The target is a DUF3489 domain-containing protein from Alphaproteobacteria.

Target sequence: MASQTPKSSNHKKSKANTAAVSKAATAKPSKLDRVVTLLRQKKGASLEELCTITGWQIHSVRGAIAGSLKKKGHVITSEKIDGIRRYRIGETE

Starting nanobody, numbered sequentially along the chain: QVQLQESGGGLVQAGGSLRLSCAASERLDDEYIVGWFRQAPGREREFLAQIDLYDGSTYYAESVKDRTTISRDNAKNTVYLEMNNLNADDTGIYFCAAKPFFGGPREEDFEYWGQGTQVTVSS

Co-folded model of the target and the binder:
């Protein structure tokens, strides 16, 4: 009957004592993975587009590009197209 | 097309201070980091400091951080470098440069370069 109901989200609002580990934030690194996926496309992505797909503020997106992706071994390149800088993962394959 | 122009170089006394300016010919957007390098005679160019035009955060080379300040005035498209307690080892050509915020510290990561300004420290 209600098998699709999200059952555990109710306790999340209690400011998650130990739930920090079980939250999707860490186990869902898909935001950073989504950034990588978009940056691998031929068109790459603008900072605004990356903010949209992650829900992050611009300085968090900038921090991921300058720090997190670099630590994972990605090589980032950019070029300006029509006045907008687009970022790509370059030669890391 | 952005060009960077350094000013404020010249002859300074040992123990004194310098204040350099780096003016951009066109607006650098806040996706850029502006840095300062210098090249002493017979040496490689070395990184000194950089400032993120978006949030004003700074990073300094360890060798100079205790006497160096980098700052910005985005409205004037200008970045400043101040350095105190100068000595003869500070003699050289000082360059400003700009890179994307994700570029590394190497020269090849900087897209725009000024032509440099000479600073000579006399005894």
């Amino acid at each position: 009957m209600a098998s699709q109901t999200p059952k555990s989200s109710n306790h999340k609002k209690s400011k998650a004592n130990t739930a920090a580990v079980s939250k999707a934030a860490t186990a869902k690194p898909s935001k950073l993975d989504r950034v990588v996926t978009l940056l691998r496309q031929k068109k790459g992505a603008s900072l605004e587009e990356l903010c949209t797909i992650t829900g992050w503020q611009i300085h968090s997106v900038r921090g991921a590009i300058a720090g997190s992706l670099k630590k994972k071994g990605h090589v980032i390149t950019s070029e300006k197209i029509d006045g907008i800088r687009r970022y790509r993962i370059g030669e890391t394959e | 097309q952005v060009q960077l122009q350094e000013s404020g170089g010249g002859l300074v006394q040992a123990g004194g201070s310098l204040r350099l300016s780096c003016a951009a010919s066109e607006r650098l957007d806040d996706e850029y980091i502006v840095g300062w390098f210098r090249q002493a005679p017979g040496r490689e160019r070395e990184f000194l400091a950089q400032i993120d035009l978006y949030d004003g955060s700074t990073y300094y080379a360890e060798s100079v951080k205790d006497r160096t300040t980098i700052s910005r005035d985005n409205a004037k498209n200008t970045v400043y470098l101040e350095m105190n307690n100068l000595n003869a080892d500070d003699t050289g050509i000082y360059f400003c440069a700009a890179k994307p915020f994700f570029g590394g510290p190497r020269e090849e990561d900087f897209e725009y370069w000024g032509q440099g300004t000479q600073v000579t420290v006399s005894s």

All structures and binding effects here are inferred by computation, not observed in experiments.

## Step 1: positions 101 and 106

What happens on mutating the binder's Phe101 to Trp and Arg106 to Gly, both in CDR3?

The variant scores far below the starting design. Phe101 rests against target Leu47, Arg62, Ile65, Ala66 and Tyr87, while Arg106 has no consistent partner. The variant cannot be placed reliably, so its contacts are unknown, and the start remains the working design.

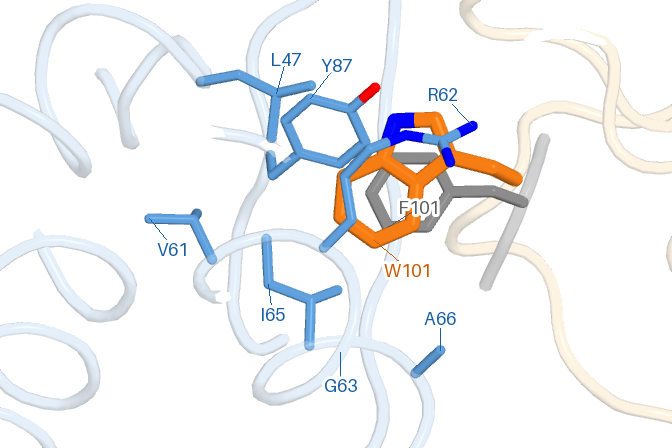
Phe101 to Trp is overlaid on the earlier pose, with the old side chain gray, the new one orange and target residues, including Arg62, Ile65 and Tyr87, blue. In every panel, a dashed line is a polar contact in that particular model; only those that persist from model to model count as bonds in the text.

## Step 2: positions 33 and 101

What if Phe101 to Trp comes with Ile33 to Ala in CDR1?

This pair is predicted to be deleterious. Binder Ile33 makes no lasting target contact, and without a dependable model of the new complex, contacts cannot explain the drop.

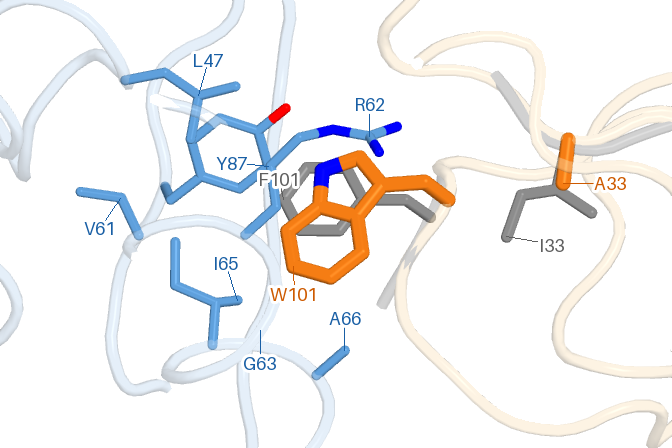
Phe101 to Trp and Ile33 to Ala are overlaid on the earlier pose, with target Arg62, Ile65 and Tyr87.

## Step 3: positions 100 and 102

How does the binder respond to Pro100 to Asp with Phe102 to Trp?

It scores far below the working design. In CDR3, Pro100 only grazes target Ser78, whereas Phe102 covers target Ile65, Ala66, Ile76, Thr77, Ser78 and Tyr87. Altered loop shape or extra bulk could be responsible, but the new arrangement is unresolved.

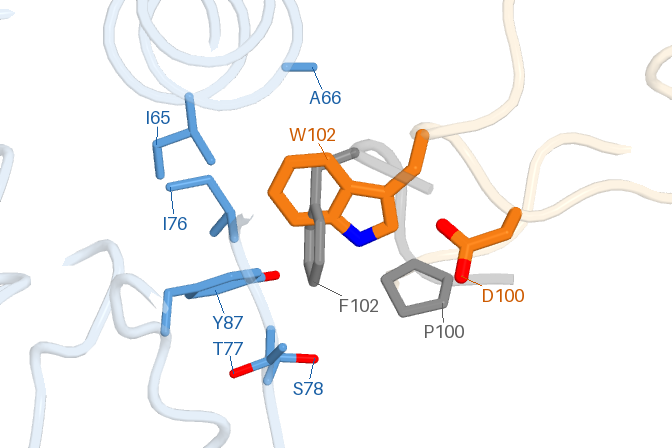
Pro100 to Asp and Phe102 to Trp appear with target Ile65, Ile76, Ser78 and Tyr87.

## Step 4: positions 32 and 102

What comes of changing binder Tyr32 to Phe and Phe102 to Ile?

The combination is predicted to be roughly neutral and is not kept. Without its hydroxyl, CDR1 residue 32 loses a hydrogen bond to target Arg85 and merely brushes it. Ile102 covers less than Phe but still meets target Ile65, Ile76 and Tyr87, suggesting that these are the core of its hydrophobic patch.

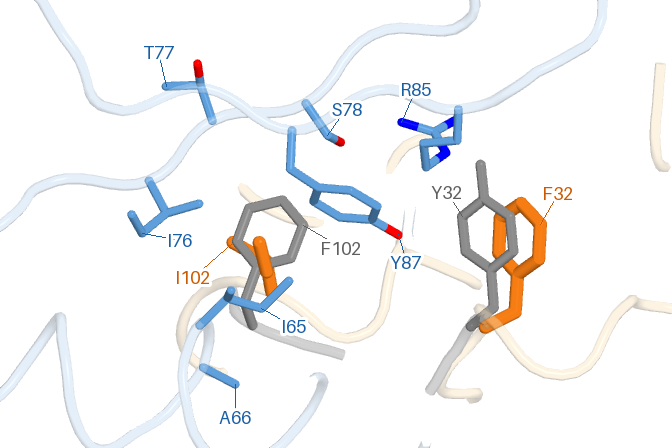
Tyr32 to Phe and Phe102 to Ile appear with target Ile65, Ile76, Arg85 and Tyr87.

## Step 5: positions 30 and 102

How does the binder fare with Asp30 to Ile and Phe102 to Leu?

It scores below the working design. Asp30 in CDR1 has a backbone hydrogen bond with target Arg62, and the variant's contacts are uncertain. Losing an acid near that arginine may matter, or Leu may fit the hydrophobic patch poorly.

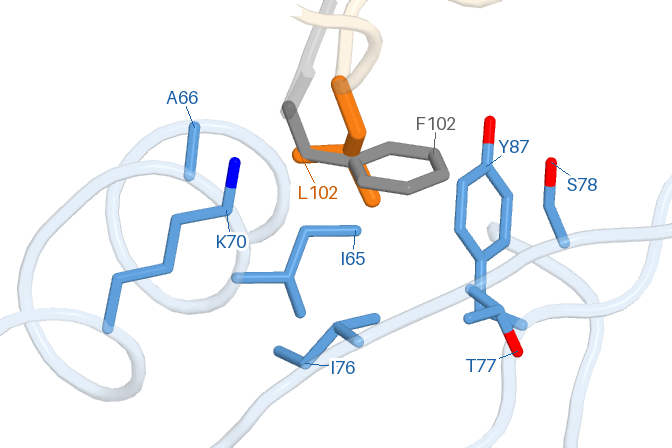
Phe102 to Leu is shown with target Ile65, Ile76 and Tyr87.

## Step 6: positions 100 and 101

What about pairing Pro100 to Asp with Phe101 to Trp?

The prediction is strongly deleterious. These adjacent mutations alter the binder loop where it meets target Arg62, Ile65 and Tyr87, and no trustworthy placement emerges to separate their effects.

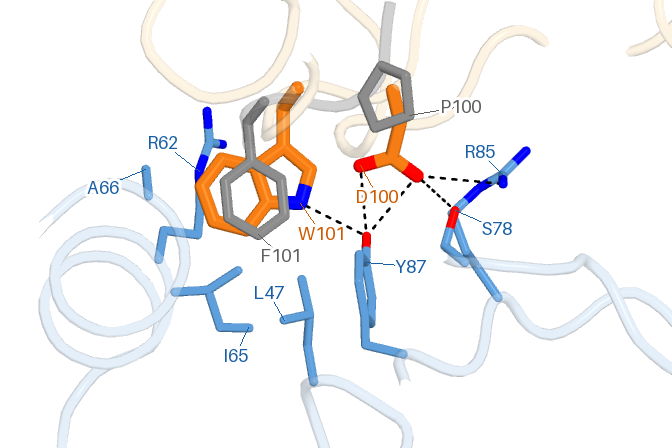
Pro100 to Asp and Phe101 to Trp appear with target Arg62, Ile65, Ser78 and Tyr87.

## Step 7: position 100

What does Pro100 to Asp do alone?

It is predicted to be deleterious, though less so than the pairs in steps 3 and 6. The variant has no clear pose, and proline's faint contact with target Ser78 hardly explains the loss. Its rigid ring may instead help position binder residues 101 and 102.

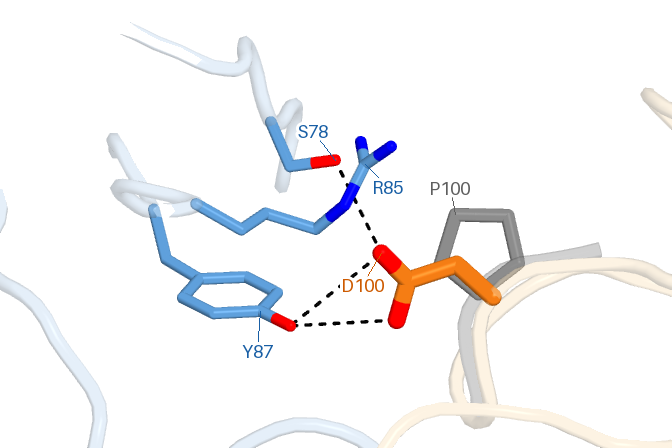
Pro100 to Asp is shown with target Ser78, Arg85 and Tyr87.

## Step 8: positions 32 and 33

What follows from Tyr32 to Glu and Ile33 to Ala in CDR1?

The variant scores far above the working design and replaces it, carrying both mutations forward. Where Tyr32 offers a hydrogen bond to target Arg85, Glu32 forms salt bridges with both Lys80 and Arg85. Binder Pro100 also settles against Arg85. Ala33, like Ile, has no stable target contact, so charge pairing is the likelier explanation, although this step does not isolate it.

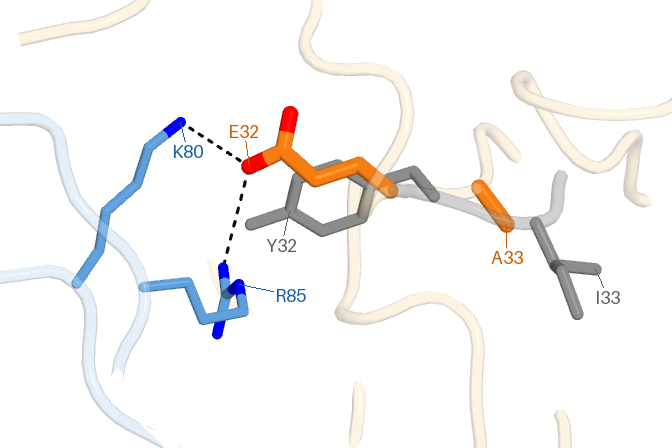
Tyr32 to Glu and Ile33 to Ala appear with target Lys80 and Arg85.

## Step 9: position 31

What is the effect of Glu31 to Ile in CDR1?

This mutation is predicted to be highly deleterious. Glu31 lies against target Leu47, Arg85 and Tyr87 and hydrogen-bonds to that tyrosine. The new pose is uncertain, but Ile's branched, nonpolar side chain cannot supply such a bond, which may explain the loss.

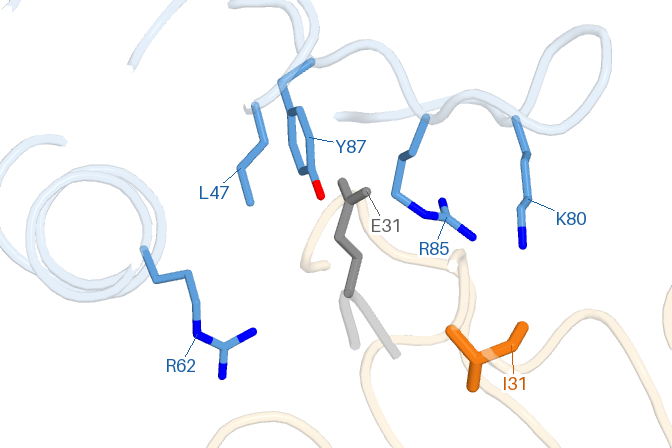
Glu31 to Ile is overlaid on the earlier pose, with target Leu47, Arg85 and Tyr87.

## Step 10: position 32

How does changing binder Glu32 to Ile turn out?

The result scores far below the working design. Ile cannot form Glu's salt bridges to target Lys80 and Arg85, and no convincing complex emerges. This supports a role for negative charge beside that basic pair.

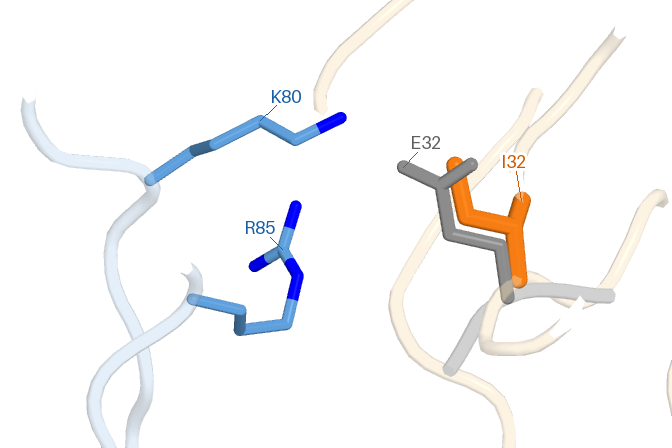
Glu32 to Ile is shown with target Lys80 and Arg85.

## Step 11: positions 32 and 101

What if the binder takes Glu32 to Gln and Phe101 to Ile?

Together they are predicted to be strongly deleterious. Gln resembles Glu in shape but lacks its charge, while Ile removes the ring lying against target Arg62, Ile65 and Tyr87. Either loss could matter, and the new contacts are unresolved.

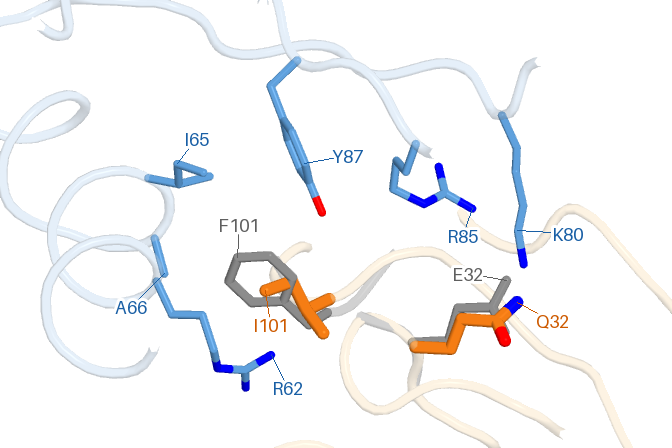
Glu32 to Gln and Phe101 to Ile are overlaid on the earlier pose, with target Arg62, Lys80, Arg85 and Tyr87.

## Step 12: position 101

Where does Phe101 to Glu leave the binder?

It scores far below the working design, with no reliable placement. Although target Arg62 is nearby, Phe101 also touches Ile65 and Tyr87, and a carboxylate probably suits those largely nonpolar surfaces poorly.

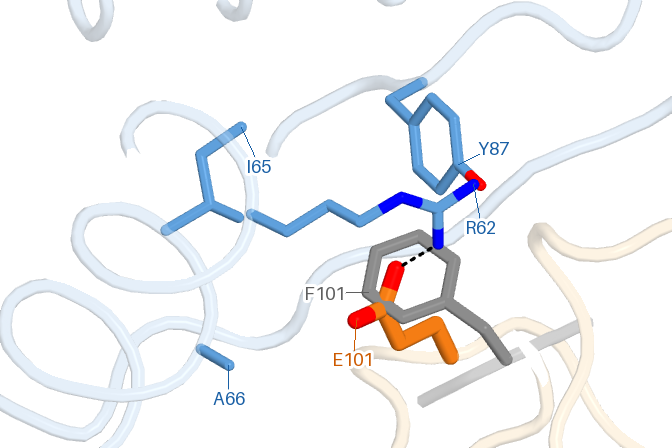
Phe101 to Glu is shown with target Arg62, Ile65, Ala66 and Tyr87.

## Step 13: positions 30 and 54

What results from Asp30 to Ser in CDR1 and Tyr54 to Lys in CDR2?

A large deleterious effect is predicted. Asp30 has its backbone hydrogen bond with target Arg62, and Tyr54 leans on target Ile58, His59 and Arg62. Removing an acid and a ring while adding positive charge near arginine may be unfavorable, though the variant's pose is too uncertain to tell.

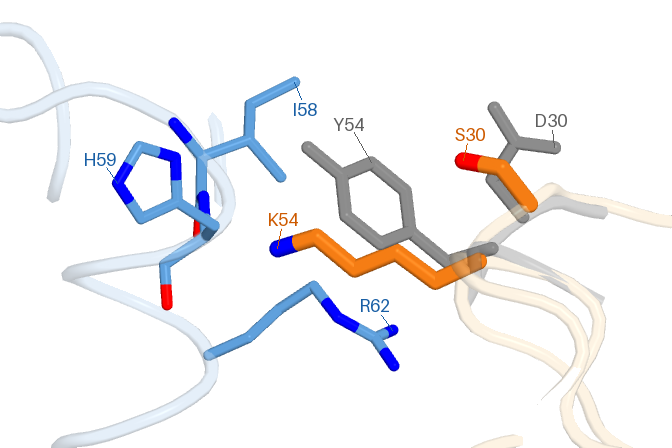
Asp30 to Ser and Tyr54 to Lys are overlaid on the earlier pose, with target Ile58, His59 and Arg62.

## Step 14: positions 32 and 101

How do Glu32 to Gln and Phe101 to Tyr combine in the binder?

They score far below the working design and give no dependable pose. Tyr keeps an aromatic ring, but Gln again forfeits the salt bridges to target Lys80 and Arg85. That loss could explain both this step and step 11, leaving Tyr's own effect unknown.

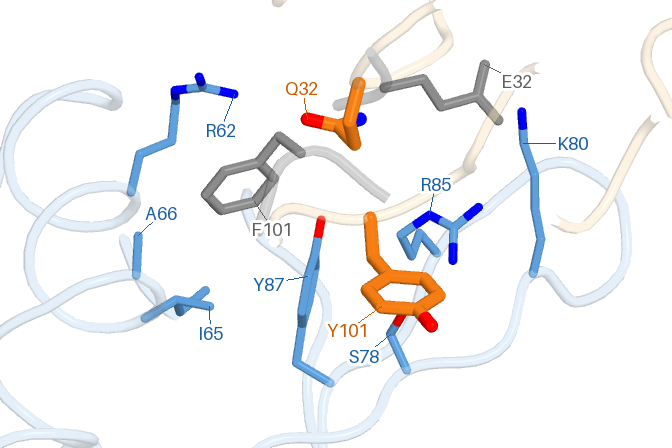
Glu32 to Gln and Phe101 to Tyr are overlaid on the earlier pose, with target Arg62, Lys80, Arg85 and Tyr87.

## Step 15: position 101

What does Phe101 to Trp do alone?

It is predicted to be beneficial and joins the working design. Trp101 keeps contact with target Arg62 and Ile65, reaches Ala66 and hydrogen-bonds to Tyr87, plausibly because indole offers a broader face and an NH donor. Elsewhere, binder Asp55 gains a salt bridge to target Arg62, while binder Asp30 loses its bond to that arginine and binder Phe102 leaves target Ala66.

The same mutation appears in the lower-scoring variants of steps 1, 2 and 6, all with Tyr32. The step 2 variant differs from this design only at that position, so Trp's benefit appears to depend on Glu32.

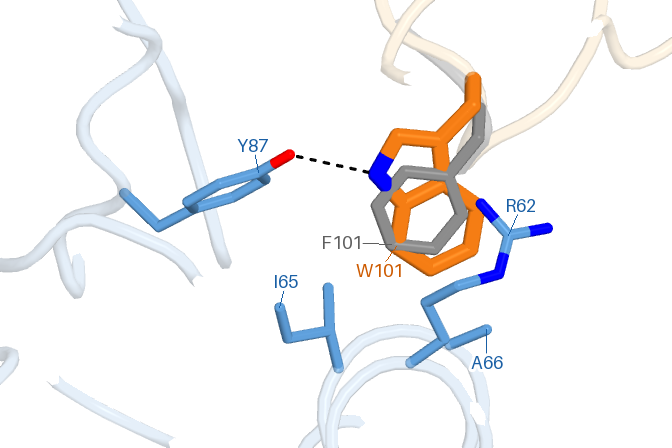
Phe101 to Trp is shown with target Arg62, Ile65, Ala66 and Tyr87.

## Step 16: positions 100 and 101

What happens with binder Pro100 to Asp and Trp101 to Phe?

The pair scores far below the working design and is not kept. It removes the proline resting on target Arg85 and the tryptophan bonded to target Tyr87. The new contacts are unknown, but steps 7 and 15 suggest that both mutations contribute.

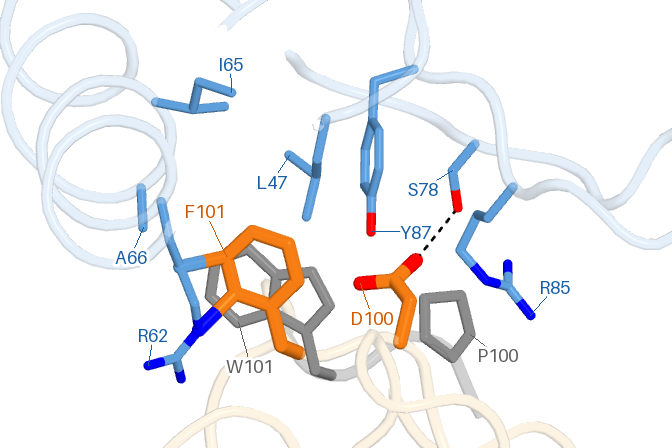
Pro100 to Asp and Trp101 to Phe appear with target Arg62, Arg85 and Tyr87.

## What the target wants

The best design comes from step 15 and carries Tyr32 to Glu, Ile33 to Ala and Phe101 to Trp. It scores far above the start, with moderate confidence in its predicted interface.

Final sequence: QVQLQESGGGLVQAGGSLRLSCAASERLDDEEAVGWFRQAPGREREFLAQIDLYDGSTYYAESVKDRTTISRDNAKNTVYLEMNNLNADDTGIYFCAAKPWFGGPREEDFEYWGQGTQVTVSS

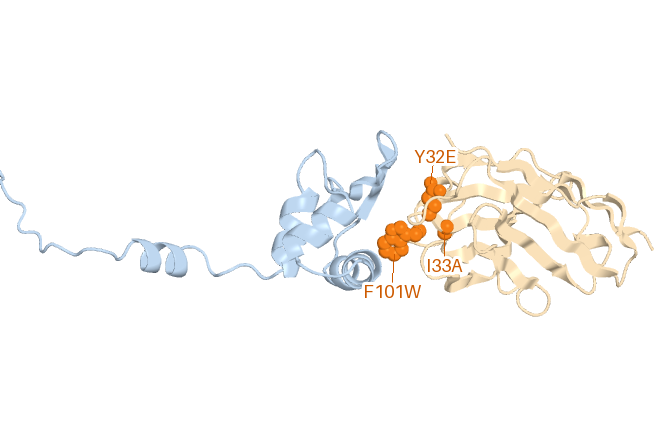
The final complex shows the target in pale blue and the binder in pale orange, with side chains that differ from the start as orange spheres.

The predictions favor acidic side chains facing the target's basic residues. Binder Glu32 bridges target Lys80 and Arg85, supported by binder Asp29 and Glu111 respectively, while binder Asp52 and Asp55 pair with target Arg62.

They also favor large hydrophobic side chains alongside those charges: binder Trp101 against target Arg62, Ile65 and Ala66, and binder Phe102, or possibly Ile, against target Ile65, Ile76 and Tyr87. Binder Tyr54 covers target Ile58 and Arg62, and binder Glu31 and Trp101 both hydrogen-bond to target Tyr87.

In the binder, the predictions argue against Ile at 31 or 32, Glu at 101 and Asp in place of Pro100. Added negative charge appears to help only in the right place, and Trp101 is favored when Glu32 accompanies it.